Substitutions in a minibinder against a Nitrospirota lipocalin

The target is a lipocalin family protein from Nitrospirota, possibly one domain of it: MLKTLTMGVFCLMLGACSSVEPAGQLPTALSVDLSRYSGIWHEIARLPMWGQRNCVRSTAEYRLLDSGKVAVRNACTTSTGEEISIEGVATVVDPEHRAKLNVVFDQWAAKLVALLTSSEQGNYWILRVDPDYRLAIVGTPDRDYLWILARTPSIDEASYQDMVSFTQRLGFQTEHLIRAPVSAD

The starting design was a 67-residue minibinder: QVKFSPEELREAIVELIYFIENNVDDFIREIKDGGADPYDLETFLREIRREMNDLEILFELYDEAQQ

Modelled complex:
Amino acid sequence: MLKTLTMGVFCLMLGACSSVEPAGQLPTALSVDLSRYSGIWHEIARLPMWGQRNCVRSTAEYRLLDSGKVAVRNACTTSTGEEISIEGVATVVDPEHRAKLNVVFDQWAAKLVALLTSSEQGNYWILRVDPDYRLAIVGTPDRDYLWILARTPSIDEASYQDMVSFTQRLGFQTEHLIRAPVSAD
Amino acid sequence: QVKFSPEELREAIVELIYFIENNVDDFIREIKDGGADPYDLETFLREIRREMNDLEILFELYDEAQQ
Repeated sequence: MLKTLTMGVFCLMLGACSSVEPAGQLPTALSVDLSRYSGIWHEIARLPMWGQRNCVRSTAEYRLLDSGKVAVRNACTTSTGEEISIEGVATVVDPEHRAKLNVVFDQWAAKLVALLTSSEQGNYWILRVDPDYRLAIVGTPDRDYLWILARTPSIDEASYQDMVSFTQRLGFQTEHLIRAPVSAD
Repeated sequence: QVKFSPEELREAIVELIYFIENNVDDFIREIKDGGADPYDLETFLREIRREMNDLEILFELYDEAQQ
């Protein structure tokens, strides 16, 4: 019966084992001020991920906490107009640069795994943030996931193409980028 | 190092299994609707692999907590 098919829920190290391109180490931003990084970011584009497959527009909101952790609230609007959100906490894993964070969402199992296995690498790498903190690029170290973020819901085409070229040079699969609609209506 | 009781680990395991079940049901629905292209399959497989890794870690911790 199909109920017994769930032998072994999944193999570890998903993208990390198989998808690292020989483009060398993935560089990050040299130094990040997380208080300036805080606030609302609009997703301009992303690589596909299962959890966002129904999202038409997405935002991320970050708040630097007194503990030095970052509160995270990711939200999206679906094609039917439903709004969904998930909250979590990010912990800095590279204290000298503060460009590598480990995000754990409010799901009991995920919180337990994260606390017990502590990622030295992190799953949220700030690859670039502009000096005025209005544009940002975030990726995972295996290059499986990528987000192009802005303080506004849209950016001009020249800025977008510059950010896409930057990520392409880093070895991301930019041909699969999903761009947020220019006109949301 | 944070330690969890066998009961807490069981609760986490059950929560993750339900989350996996929901993702599988959603993917089955997309296939039935004729929507799953090869890239949708790849992103689903990445998600399932990640969740299976987490589940395996929880099972190992649960086994250790009972010793």

All structures and outcomes here are computed, and none has been checked by experiment.

The binder bearing E8->M/I20->S/T43->Y/M52->R was predicted to underperform the starting design. No reliable pose was found. Binder E8 had rested on target W108 and made a backbone hydrogen bond with it, while T43, on the second helix, had lain against target P48. Tyrosine may have been too large there, although any of the four substitutions could have contributed. The starting design remained the parent sequence.

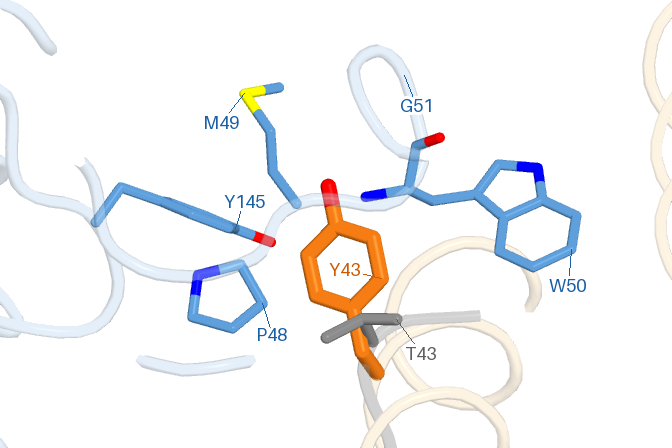
T43->Y near target P48, M49 and W50, laid onto the earlier pose, with the old side chain gray, the new one orange and target residues blue. Each close-up shows one of several predicted models, with close polar atoms joined by dashes; a bond that most other predictions lack is treated as absent in the text.

In terms of binding the target, A12->W/E15->D/D26->N/R49->Q was expected to make the binder inferior to the parent sequence. This variant also could not be placed confidently. On the binder's first helix, A12 had sat against target A109 and L112, where tryptophan probably had little room. Binder E15 had hydrogen-bonded to the backbone of target W108 and A109, a harder reach for aspartate, and D26->N removed the charge that had paired with target R53.

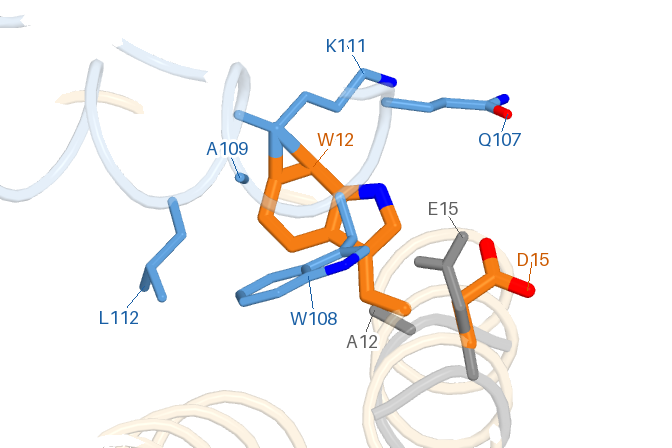
A12->W and E15->D beside target Q107, W108, A109 and L112.

Predicted affinity for the target after E8->D/A12->G/N23->D/E30->L improved. The pose shifted, with binder G12 only grazing target W108, A109 and L112, while D8 and D23 kept the hydrogen bonds to target W108 and W50. Binder L30 gave up a salt bridge with target R53 to lie against W50, which T43 now reached too. Better burial of that tryptophan is a plausible explanation, though no substitution was isolated. This variant became the parent sequence.

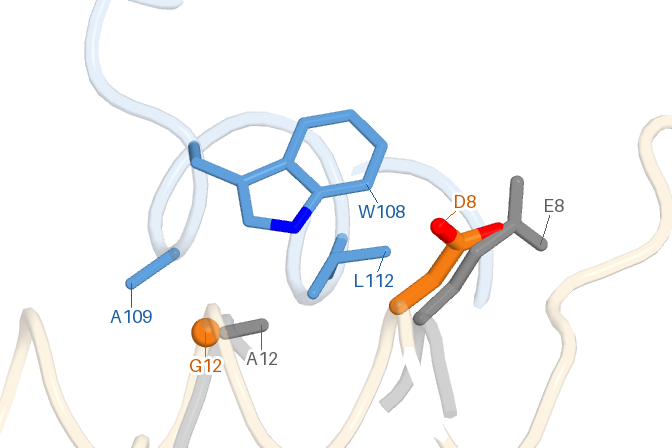
A12->G and E8->D beside target W108, A109 and L112.

The binder bearing R46->M/L58->M fell far below the parent sequence in predicted binding. It had no dependable pose. Both positions are on the second helix, where R46 had formed a salt bridge with target D144 and leaned on Y145, and L58 had fitted against target A109, L112 and V113. Methionine cannot replace the arginine's charge, and its flexible chain may have filled the leucine's place less well.

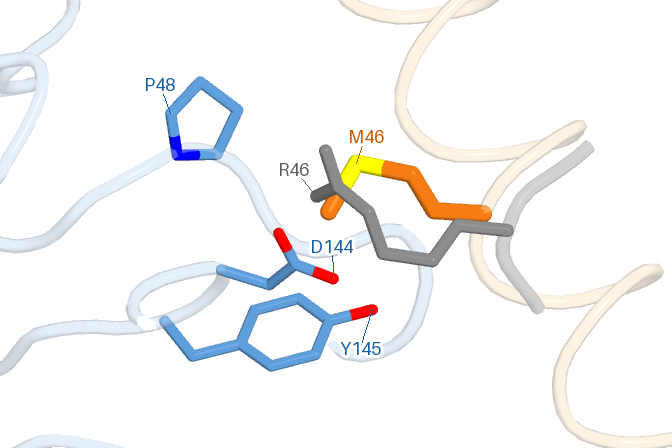
R46->M beside target P48, D144 and Y145.

For binding the target, V2->E/F27->M/L58->A was predicted to leave the binder inferior to the parent sequence. Binder position 2 stayed marginal and M27 still lay on target W50, but A58 only brushed L112 where leucine had met three hydrophobic target residues. Binder E15 also lost its hydrogen bond to target W108, and I57 left T117. The missing bulk at 58 seemed the likeliest cause.

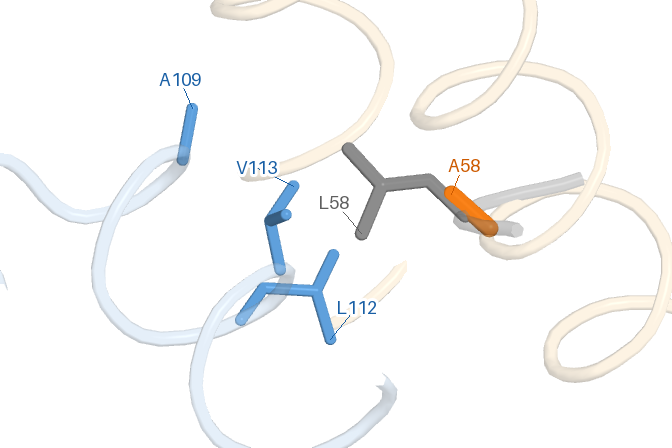
L58->A beside target A109, L112 and V113.

Modelled affinity after E15->D/F19->M/F44->V was sharply reduced. No convincing complex emerged. Binder F19 had covered target Q107 and F44 had rested on W50, so two aromatic contacts were altered together. E15->D had now appeared in two losing variants, consistent with glutamate's length being needed to reach the backbone of target W108 and A109, though other substitutions accompanied it both times.

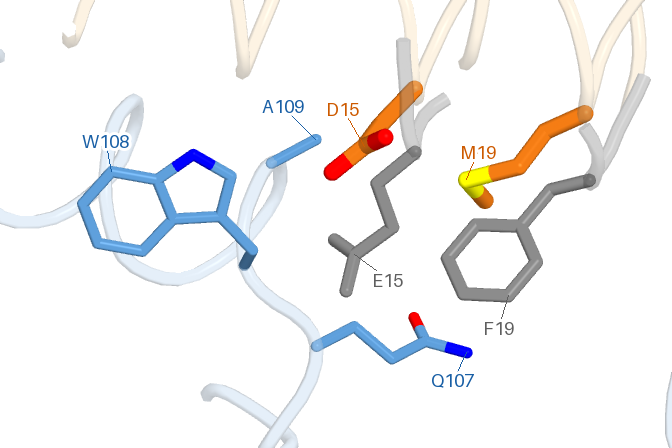
E15->D and F19->M beside target Q107, W108 and A109.

The binder bearing F4->P/E47->D/R50->K was predicted to outperform the parent sequence. Binder P4, in the N-terminal loop, kept contact with target L112 and L115 but left W108. On the second helix, E47 had simply lain on target W50, whereas D47 also hydrogen-bonded to its backbone and to Y145. Binder R50 had made no lasting target contact, but K50 formed salt bridges with target D142 and D144 and lay along Y145.

Binder R46 also gained hydrogen bonds to the backbone of target P48 and D144. This polar network presumably outweighed the hydrogen bonds lost by binder D8, D23 and Y39. All three substitutions were carried forward.

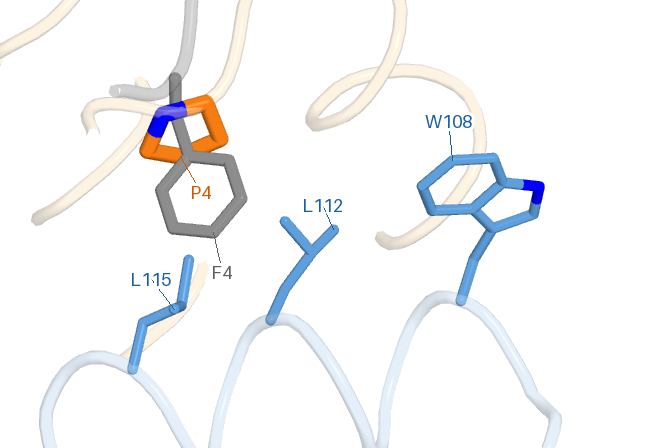
F4->P beside target W108, L112 and L115.

In terms of modelled binding, F44->V/K50->R made the binder far inferior to the parent sequence. Its placement was uncertain. Valine offers target W50 much less surface than phenylalanine did. Arginine kept the charge at binder position 50, but it had not engaged target D142 and D144 when it was there before, so lysine's smaller tip may have suited the site better. The two effects could not be separated.

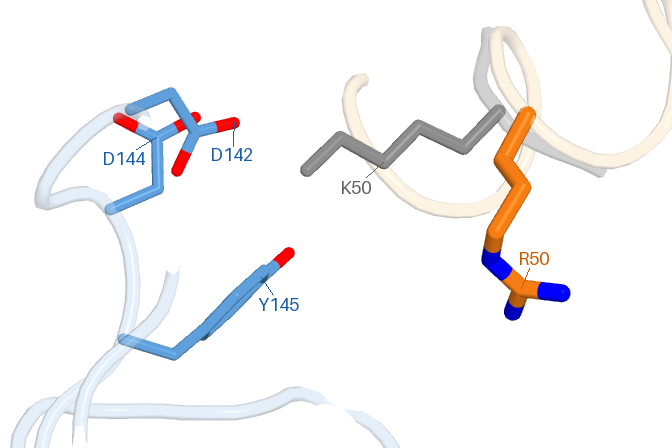
K50->R beside target D142, D144 and Y145.

Predicted affinity after D8->F/G12->V/D26->Y was reduced. Locally the changes looked attractive: binder F8 stayed on target W108, V12 pressed against W108 and A109, and Y26 spread over W50, R53 and N54. However, binder P4 lost target L112 and L115, and L9 lost L112. The added bulk may have pushed the binder's N-terminal end off those leucines.

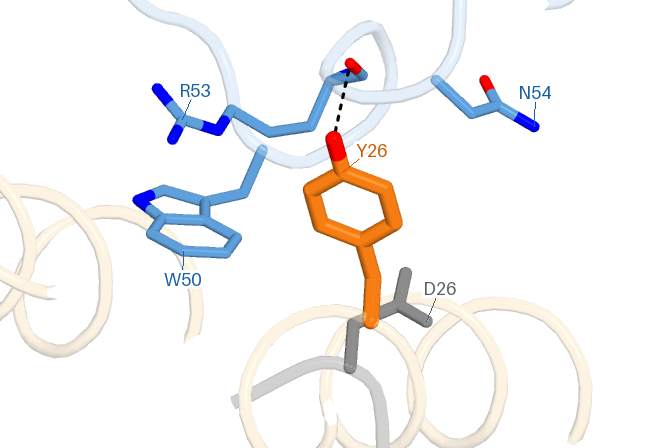
D26->Y beside target W50, R53 and N54.

The binder bearing D23->N/D26->S/D40->N/K50->L was expected to underperform the parent sequence by a wide margin. Binder N23 and S26 made hydrogen bonds to target W50 and R53, respectively, and position 40 stayed peripheral. But L50 could not form lysine's salt bridges with target D142 and D144 and hardly reached Y145, while binder R46 lost its hydrogen bond to the D144 backbone. Weakening that charged cluster probably mattered most.

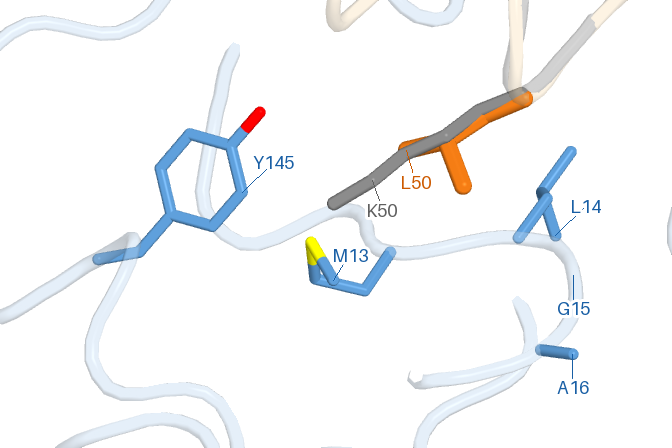
K50->L, with the old binder laid onto the new pose and target M13, L14, G15, A16 and Y145 drawn.

For binding the target, I57->T was predicted to put the binder on par with the parent sequence. Isoleucine, late in the second helix, had touched target V113 and L116, and threonine kept only L116. The position apparently tolerated a smaller, more polar branched residue, but without a gain I57 was retained.

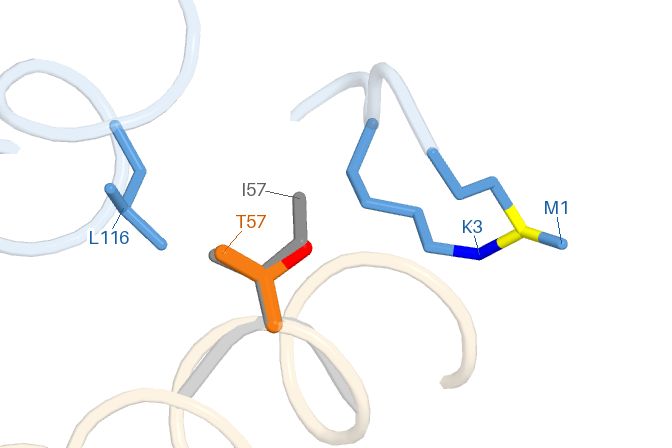
I57->T, with the old binder laid onto the new pose and target M1, K3 and L116 drawn.

Computed affinity after D8->E/E11->D/Q67->A was essentially unchanged. Either acid at binder position 8 rested on target W108. Binder D11 lost the hydrogen bond that E11 had made to that tryptophan, which suggested the bond was dispensable, and the C-terminal residue stayed clear of the target. None of these was kept.

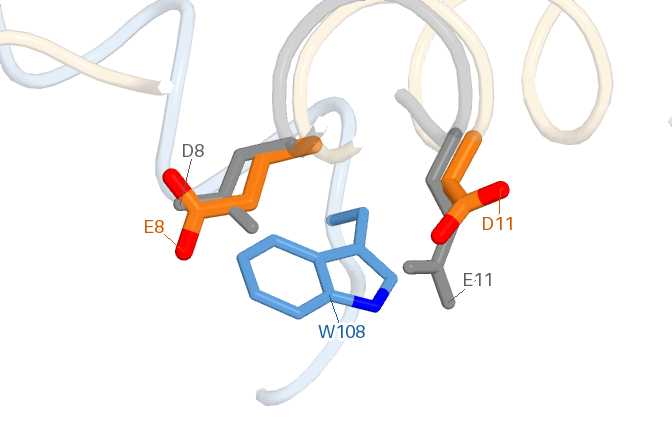
D8->E and E11->D beside target W108.

The binder bearing D26->N/Y39->W/D40->Q/F44->I did far worse than the parent sequence in the prediction. No trustworthy pose resulted. Binder Y39 had fitted against target P48 and H176, where tryptophan may have been too bulky, and D26 and F44 had both lain on W50. Each variant replacing F44 with a branched aliphatic residue had now lost heavily, pointing to a need for the ring, though it was never changed alone.

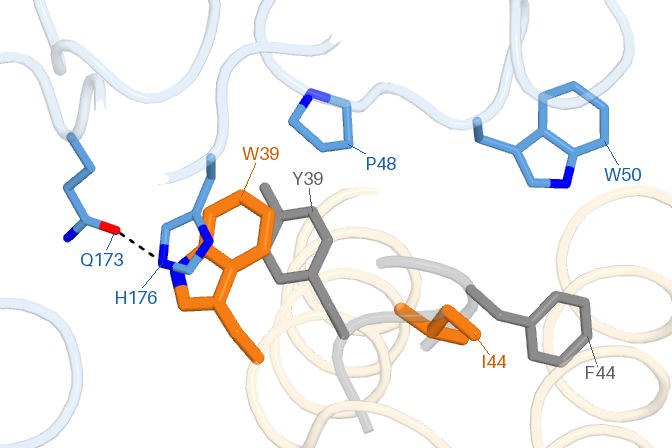
Y39->W and F44->I beside target P48, W50, Q173 and H176.

In terms of binding the target, T43->V was predicted to make the binder superior to the parent sequence. Threonine had only skimmed target W50, whereas valine settled against P48 and M49, and binder D8 regained its backbone hydrogen bond with target W108. As a single substitution, this one earned the credit. Exchanging a hydroxyl for a methyl probably suited the nonpolar surface without adding bulk, as tyrosine had. V43 joined the parent sequence.

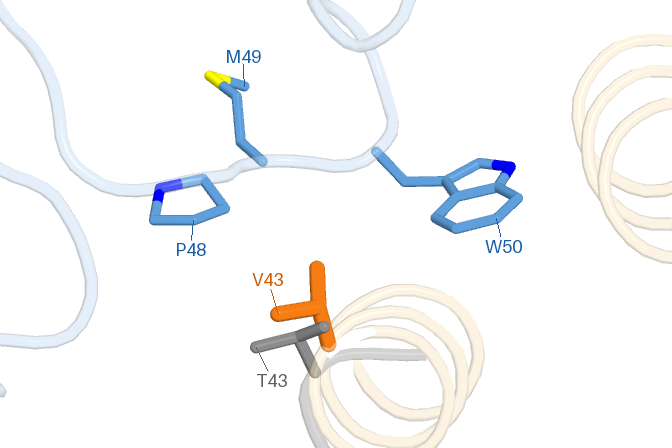
T43->V beside target P48, M49 and W50.

Expected affinity after F19->S/D23->H was reduced. Serine lost the contact binder F19 had made with target Q107, presumably being too short. Binder H23 still touched target W50 but lacked the aspartate's backbone hydrogen bond, and V43 slipped off M49. Either substitution could have loosened the first helix's hold.

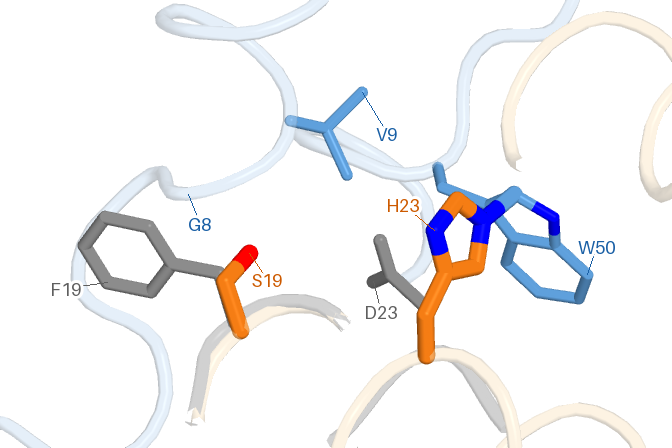
D23->H and F19->S, with the old binder laid onto the new pose and target G8, V9 and W50 drawn.

The binder bearing N22->G/D25->N was predicted to perform like the parent sequence. Neither of these first-helix positions had held a persistent target contact, and afterwards G22 merely came close to target R53. That fitted their lying outside the main interface, and the variant was not adopted.

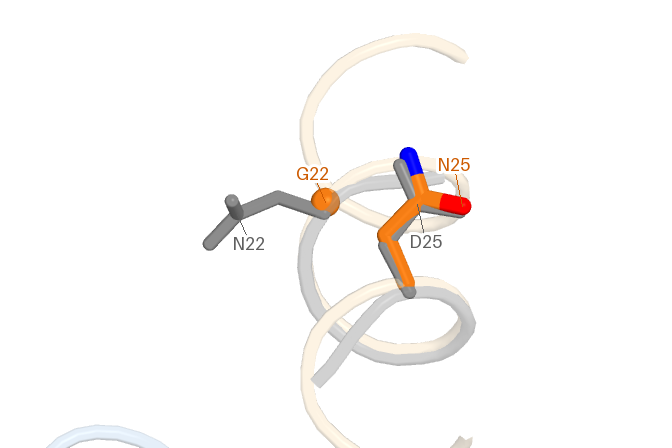
N22->G and D25->N, with no target residue near enough to be drawn.

In modelled binding, N22->G/L61->A made the binder superior to the parent sequence. Binder G22 again just grazed target R53, and A61, toward the end of the second helix, lay against target L116 as leucine had. Since N22->G had just appeared in a neutral variant, L61->A was the likelier contributor, but the contacts did not explain the gain. Both were carried forward.

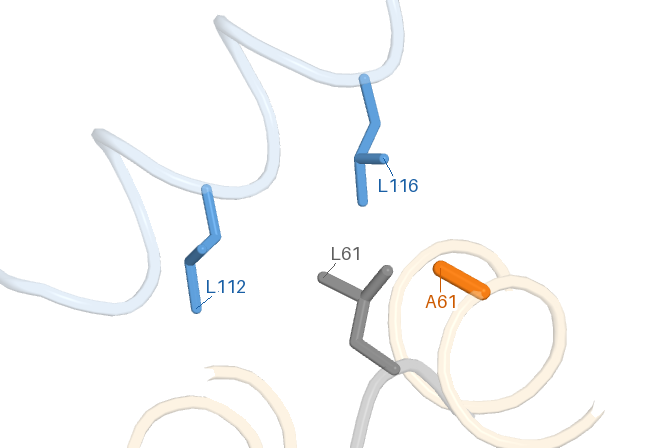
L61->A beside target L112 and L116.

Predicted affinity after Q1->M/V2->P/E42->Y was about the same. Binder position 1 stayed off the target, P2 brushed target L115 as valine had, and Y42 only just reached D144. These positions were probably too peripheral to matter, and the parent sequence was kept.

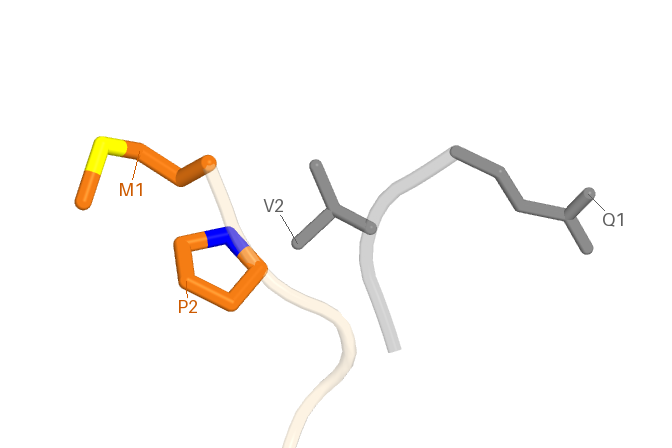
V2->P and Q1->M, with the old binder laid onto the new pose and no target residue near enough to be drawn.

The best design overall carried F4->P/E8->D/A12->G/N22->G/N23->D/E30->L/T43->V/E47->D/R50->K/L61->A. It had a confidently modelled interface and was predicted to bind far better than the starting design.

Its sequence was: QVKPSPEDLREGIVELIYFIEGDVDDFIRLIKDGGADPYDLEVFLRDIRKEMNDLEILFEAYDEAQQ

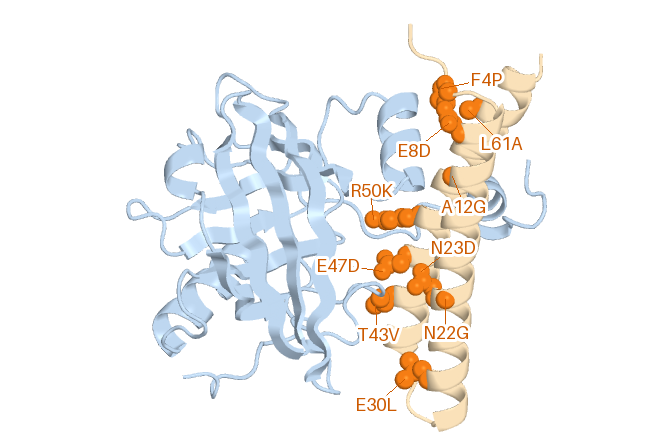
The whole final complex, with the target pale blue, the binder pale orange and side chains that differ from the start shown as orange spheres.

The predictions favor a binder that surrounds target W50, using F27, L30 and especially the aromatic F44, with D23 and D47 making backbone hydrogen bonds to it. Next to this, they favor a small nonpolar valine at binder position 43 against target P48 and M49, and Y39 against P48 and H176. Target D142 and D144 appear to want positive partners, supplied by binder R46 and K50, while binder D26 pairs with target R53.

Along the target helix from W108 to T117, they favor an acid at binder position 8, very little bulk at 12, glutamate at 15 to reach the backbone, and leucine at 58 against L112 and V113. Binder F19 covers neighboring target Q107, and P4 and A61 suffice against the target's leucines. The changes to avoid are enlarging binder position 12, shortening E15, replacing F19, F44 or L58, and removing the positive charge at 46 or 50. Most of those preferences are inferred from combined substitutions, with valine at 43 the only gain shown on its own.